The starting design was a 67-residue minibinder that laid two helices against a patch of loops on its target, neuroparsin from Polyphaga.

Target sequence: MRATPILPLLFALVVTTFSYMSDARSLCTPCFTEEECDKEPEHFCMWGVARDSCNKKVCAKGPGERCGGPLGVLGQCGAGMMCYSDEICHGCSSKTFECYP

Starting design: SEEELEEIKQQLKRMEKKIKKFKKEIKQAKKAGNKHKQKKLEKQLKQLKKTYKEWKKYYEKEKKKQQ

On the first helix, binder Q11 rested against target M46, binder R14 formed a salt bridge with target E98, and binder K18 and F22 leaned on target F97. The second helix met that same ring through Q44, Q47 and L48, then ran past target K95 and T96 toward target F44 and M46. Every structure here was modelled, and every verdict on binding is a prediction drawn from those models, with nothing measured.

Trial 1 made two substitutions in the binder: Q to N at position 44, which touched target F97, and W to V at position 55, which lay against target F44, M46 and T96. Introduced into this binder, the pair was a predicted setback for binding. The asparagine still reached F97, but the valine lost T96. A small branched side chain probably covered too little of this surface, though both edits may have contributed.

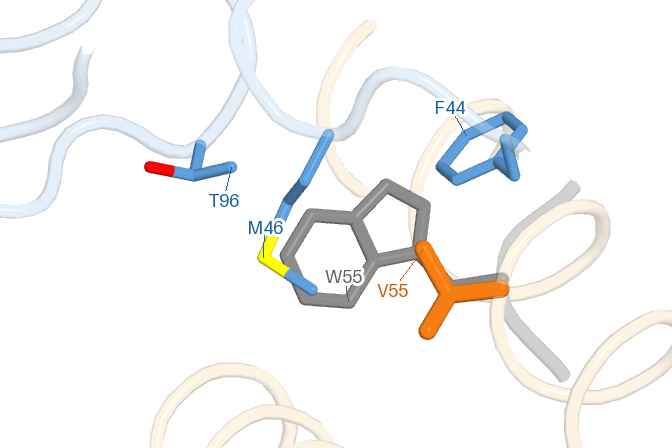
W to V at position 55 beside target F44, M46 and T96, with the old side chain in gray, the new one in orange and target residues in blue. Each close-up shows one of several predicted models, with close polar atoms joined by dashes; the description keeps to bonds found in a majority of the models.

Trial 2 combined Q to V at position 47, next to target F97, with Y to F at position 58, next to target F44. For this binder, the changes were predicted to hinder binding severely. No reliable bound arrangement emerged. Both removed polar groups, and valine is less comfortable in a helix, but their effects could not be separated.

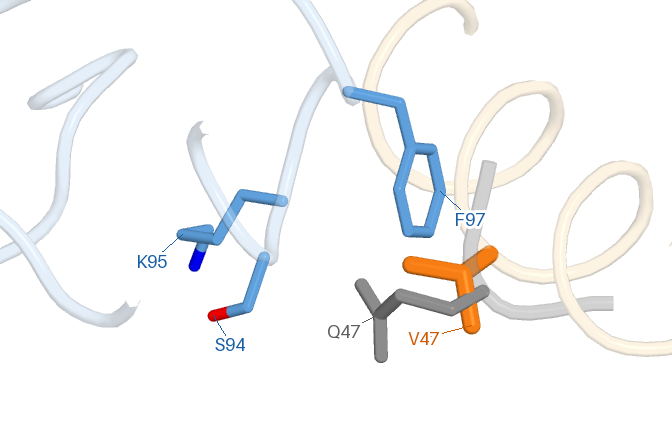
Q to V at position 47, with target S94, K95 and F97.

In trial 3, F to Y at position 22 came with L to D at position 48. Both old residues touched target F97, and the leucine also met T96. The pair likely made the binder far looser than the parent sequence, meaning the best design so far. The model could not place it with confidence. Putting a charge and a hydroxyl into a greasy contact may have carried a steep cost in shedding water.

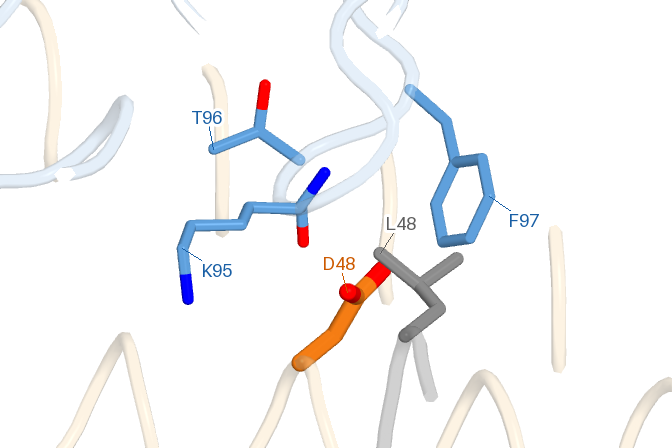
L to D at position 48, with target K95, T96 and F97.

Trial 4 tried Q to K at position 44, against target F97, and Y to N at position 58, against target F44. Together they were a predicted improvement for binding and became the parent sequence. Both new residues kept those partners, and binder W55 now also reached target W47. Lysine's long carbon chain may suit the F97 ring, or the smaller asparagine may have let the helix settle closer.

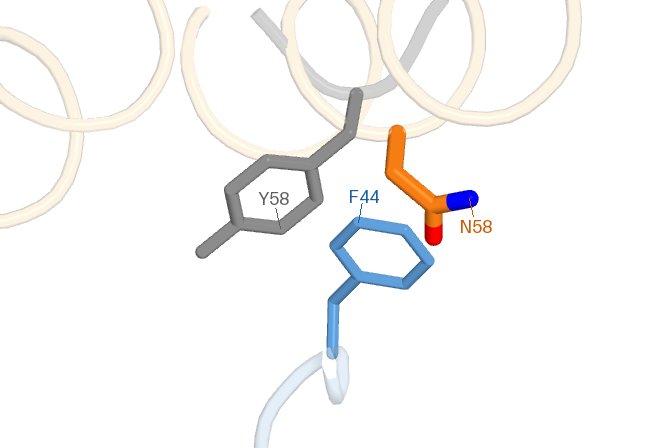
Y to N at position 58, with target F44.

Trial 5 paired R to E at position 14, which formed the salt bridge to target E98, with K to Q at position 44, beside target F97. This was expected to hinder binding greatly, and the complex became too uncertain to read. The charge reversal was the likelier culprit, since it would set one acid against another, whereas glutamine at position 44 had been workable in the starting design.

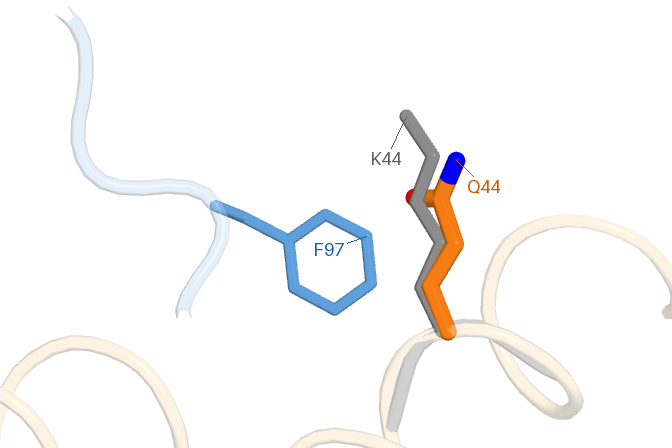
K to Q at position 44 near target F97, with the variant overlaid on the earlier design's pose.

Trial 6 introduced Q to F at position 47, which touched target F97, and E to A at position 54, which by then touched target F44. The computed result was a much looser binder than the parent sequence, with no dependable pose. The new ring may have fitted poorly where a flexible glutamine had been, and alanine may have been too short to reach F44.

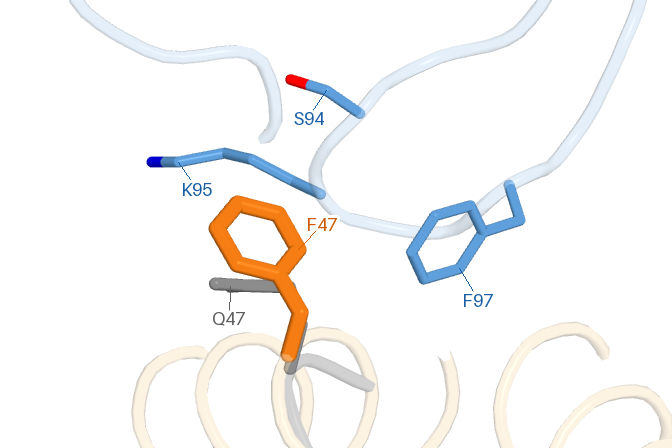
Q to F at position 47 near target S94, K95 and F97, with the variant overlaid on the earlier design's pose.

Trial 7 made two conservative substitutions: I to L at position 8, which only grazed target M46, and K to R at position 18, which lay on target F97. These were a predicted gain for binding, and both were carried forward. The leucine nestled against target F44 and M46, while the arginine touched F97 and E98 and hydrogen-bonded to the T96 backbone. Better reach at either site could explain the gain.

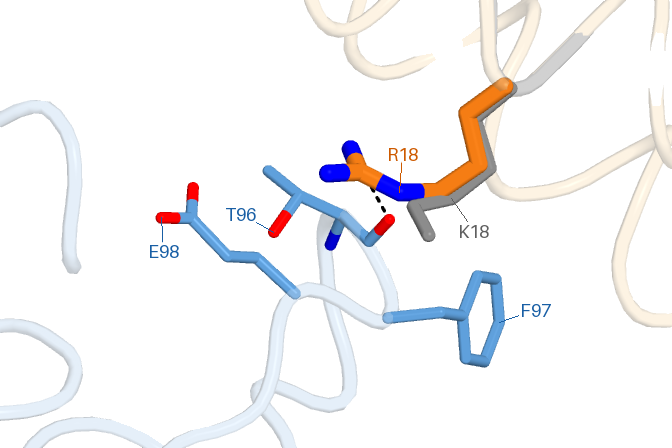
K to R at position 18, with target T96, F97 and E98.

Trial 8 took F to Y at position 22, beside target F97, along with W to N at position 55, which spanned target F44, M46, W47 and T96. For this binder, the pair was predicted to hurt binding badly. No convincing complex formed in the model. A small polar amide seemed a poor replacement for tryptophan's broad face, although the tyrosine could have shared the blame.

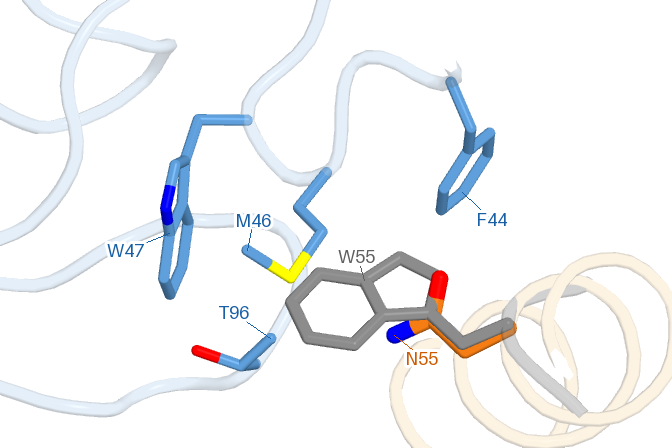
W to N at position 55 near target F44, M46, W47 and T96, with the variant overlaid on the earlier design's pose.

Trial 9 was a lone substitution, M to L at position 15, where the methionine just brushed target T96. It likely made the binder tighter, and it joined the parent sequence. The leucine sat properly against T96. Elsewhere, binder E4 gained contact with target H43 and binder R18 slipped off target F97. A compact side chain with less freedom to move probably filled the space better.

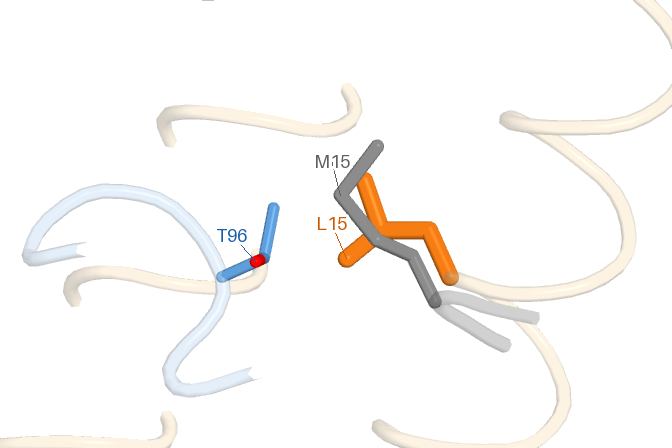
M to L at position 15, with target T96.

Trial 10 combined T to S at position 51 with W to H at position 55. The threonine touched target K95 and hydrogen-bonded to its backbone. The tryptophan covered its usual patch and now also hydrogen-bonded to the target M46 backbone. The pair was a major predicted setback, leaving the binder's placement unresolved. Both replacements could still donate a hydrogen bond, so the loss of nonpolar surface was a plausible cause.

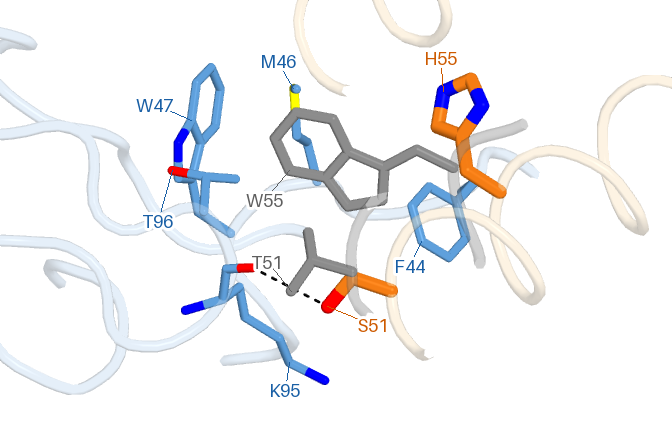
W to H at position 55 and T to S at position 51, with target F44, M46, W47, K95 and T96.

Trial 11 coupled Q to T at position 47, on target F97, with W to H at position 55, on the patch around target M46. These were predicted to hinder binding sharply. The threonine still met F97, but the histidine kept only target F44. Binder L15 picked up M46, while binder E4 and L8 lost their hold on the target. The smaller ring apparently could not keep that end of the interface together.

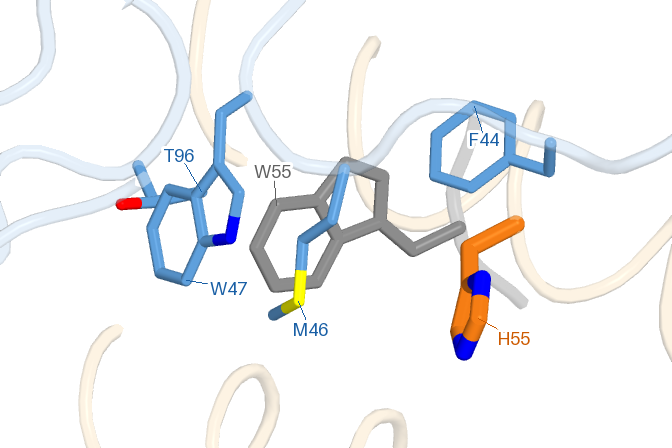
W to H at position 55, with target F44, M46, W47 and T96.

Trial 12 tested E to D at position 4, which touched and hydrogen-bonded to target H43, and N to D at position 58, beside target F44. Relative to the parent sequence, this likely gave a looser binder. The first aspartate scarcely reached H43, while the second stayed on F44. Binder R18 gained a bond to the target F97 backbone, but binder L8 and E54 lost contacts and W55 lost its backbone bond. Shorter reach, or a charge beside a nonpolar ring, may have unsettled the fit.

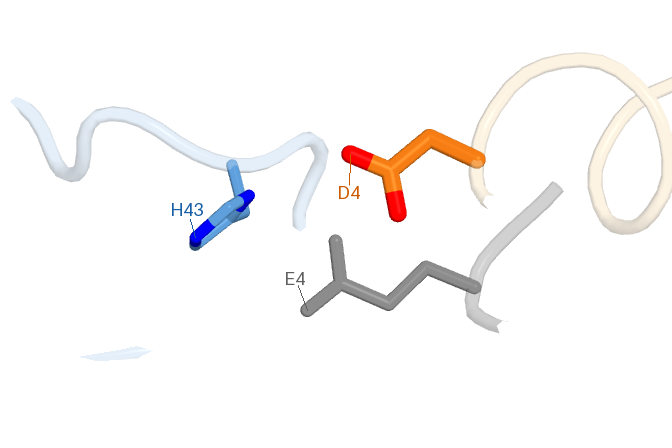
E to D at position 4, with target H43.

Trial 13 isolated W to H at position 55, removing the ring that lay across target F44, M46, W47 and T96. By itself, this was a large predicted setback for binding, and no trustworthy pose remained. Histidine alone could therefore account for trials 10 and 11, which said little about their other substitutions. Aromatic character was apparently insufficient in a ring this small and polar.

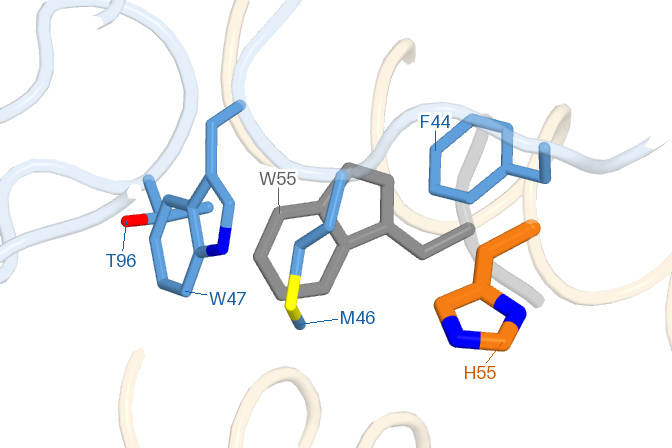
W to H at position 55, with target F44, M46, W47 and T96.

Trial 14 paired E to Q at position 4, the partner of target H43, with W to Y at position 55, over the target M46 patch. For this binder, the pair was predicted to be roughly binding-neutral, so the parent sequence stayed. The glutamine switched its hydrogen bond to the target F44 backbone. The tyrosine kept tryptophan's contacts except for target W47, which binder Q11 picked up along with a bond to target E98. Tyrosine seemed large enough to do most of the job.

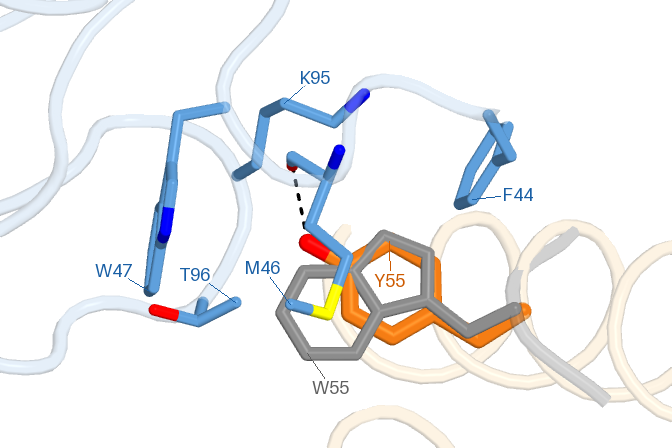
W to Y at position 55, with target F44, M46, W47, K95 and T96.

Trial 15 changed only E to I at position 4, replacing the residue hydrogen-bonded to target H43. This likely made the binder much looser. The isoleucine made only glancing contact with H43 and could offer no side-chain hydrogen bond. Taken with the aspartate and glutamine variants, this suggested a need for both length and a polar tip.

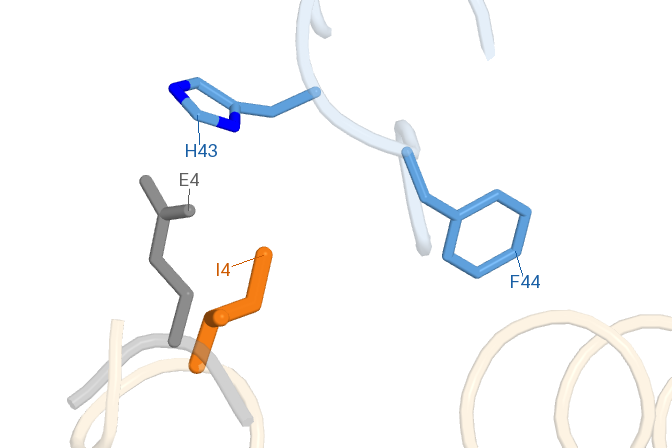
E to I at position 4, with target H43 and F44.

Trial 16 brought Q to A at position 11, against target M46, and N to Y at position 58, against target F44. Introduced together, they were a predicted step back for binding. Both kept their partners, and binder R18 gained a bond to the target F97 backbone. However, binder L8 lost M46, and binder W55 lost both its backbone bond and target W47. That W47 contact had appeared when the tyrosine left in trial 4, hinting that bulk at position 58 interfered with it.

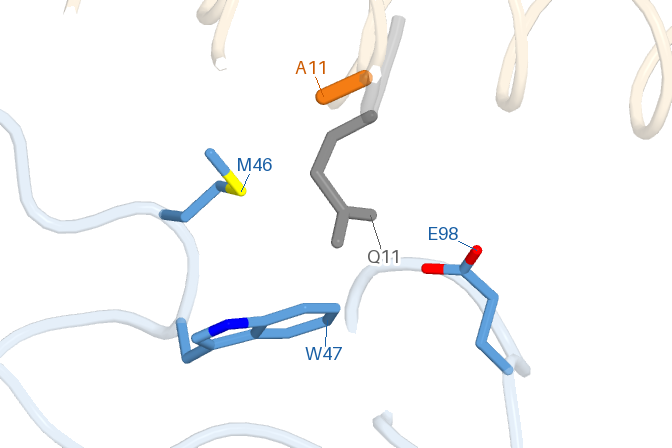
Q to A at position 11, with target M46, W47 and E98.

Trial 17 made the substitutions L to I at position 15, on target T96, and R to L at position 18, on target E98. They were expected to hinder binding heavily. The isoleucine had no stable contact with the target, perhaps because it branches too near the backbone. The leucine still touched E98, but offered that acid no positive charge.

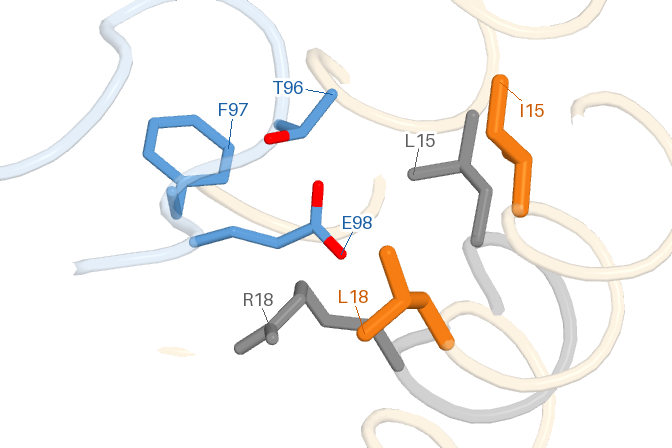
R to L at position 18 and L to I at position 15, with target T96, F97 and E98.

Trial 18 tried Q to Y at position 47, beside target F97, and N to L at position 58, beside target F44. The binder was predicted to be far looser than the parent sequence, and its docking was uncertain. With no contacts to inspect, the cause stayed unclear, though branched and aromatic replacements at position 47 had now all appeared in poorly scoring variants.

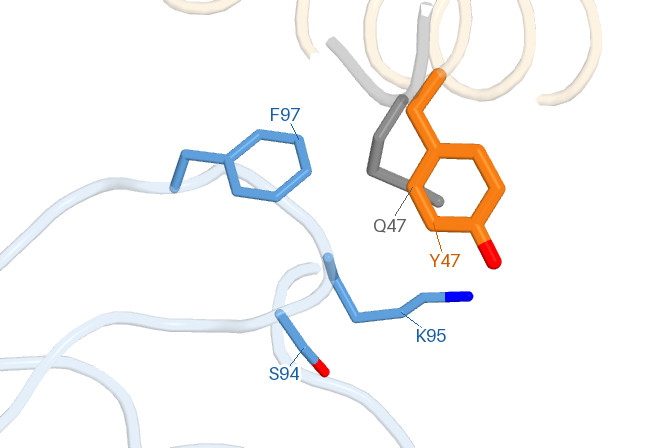
Q to Y at position 47, with target S94, K95 and F97.

Trial 19 was a single reversion, R to K at position 18, where the arginine rested on target E98. It was a neutral change for predicted binding, and the parent sequence was kept. The lysine only skimmed target T96, F97 and E98, and binder E4 lost its close contact with target H43. Either positive residue seemed adequate, which suggested that the leucine at position 8 supplied much of the gain in trial 7.

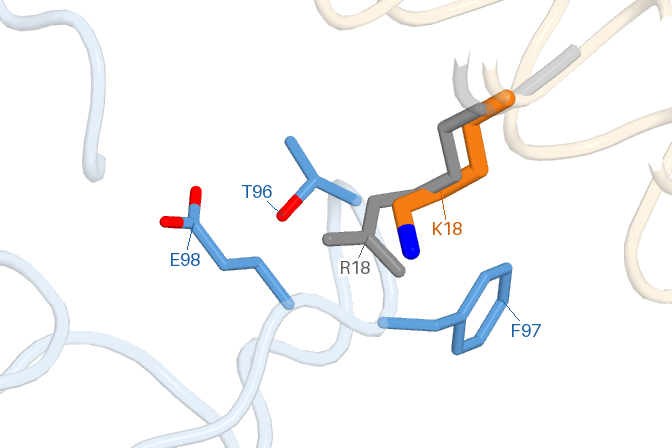
R to K at position 18, with target T96, F97 and E98.

The best design overall was the one from trial 9, with a confidently modelled interface and far better predicted binding than the start. It carried I to L at position 8, M to L at position 15, K to R at position 18, Q to K at position 44 and Y to N at position 58.

Final design: SEEELEELKQQLKRLEKRIKKFKKEIKQAKKAGNKHKQKKLEKKLKQLKKTYKEWKKNYEKEKKKQQ

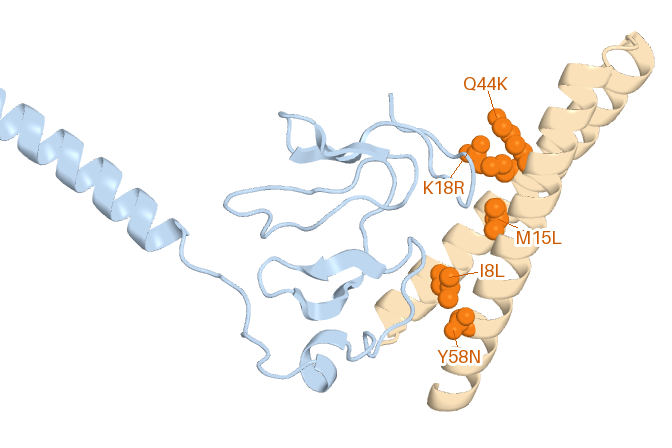
The whole final complex, with the target in pale blue, the binder in pale orange and the side chains that differ from the start as orange spheres.

For this target, the predictions favor a binder that covers two nonpolar patches and adds polar contacts around them. Over target F44, M46 and W47, they favor a large aromatic at position 55, either tryptophan or possibly tyrosine, supported by leucine at position 8 and glutamine at position 11. A small, neutral asparagine suits position 58, and a long polar side chain at position 4 reaches the loop around target H43.

Around target T96 and F97, the favored binder has leucines at positions 15 and 48, phenylalanine at 22, lysine at 44 and glutamine at 47. Positive residues at positions 14 and 18 face target E98, while threonine at 51 bonds to the backbone of target K95 and glutamate at 54 pairs with its charge. Many of these preferences rest on paired substitutions and remain tentative.

The clearest things to avoid, by prediction, are histidine at position 55 and isoleucine at position 4, each costly on its own. The paired trials also argue against small side chains at 55, acids at 14 or 48, tyrosine at 22, and branched or aromatic residues at 47.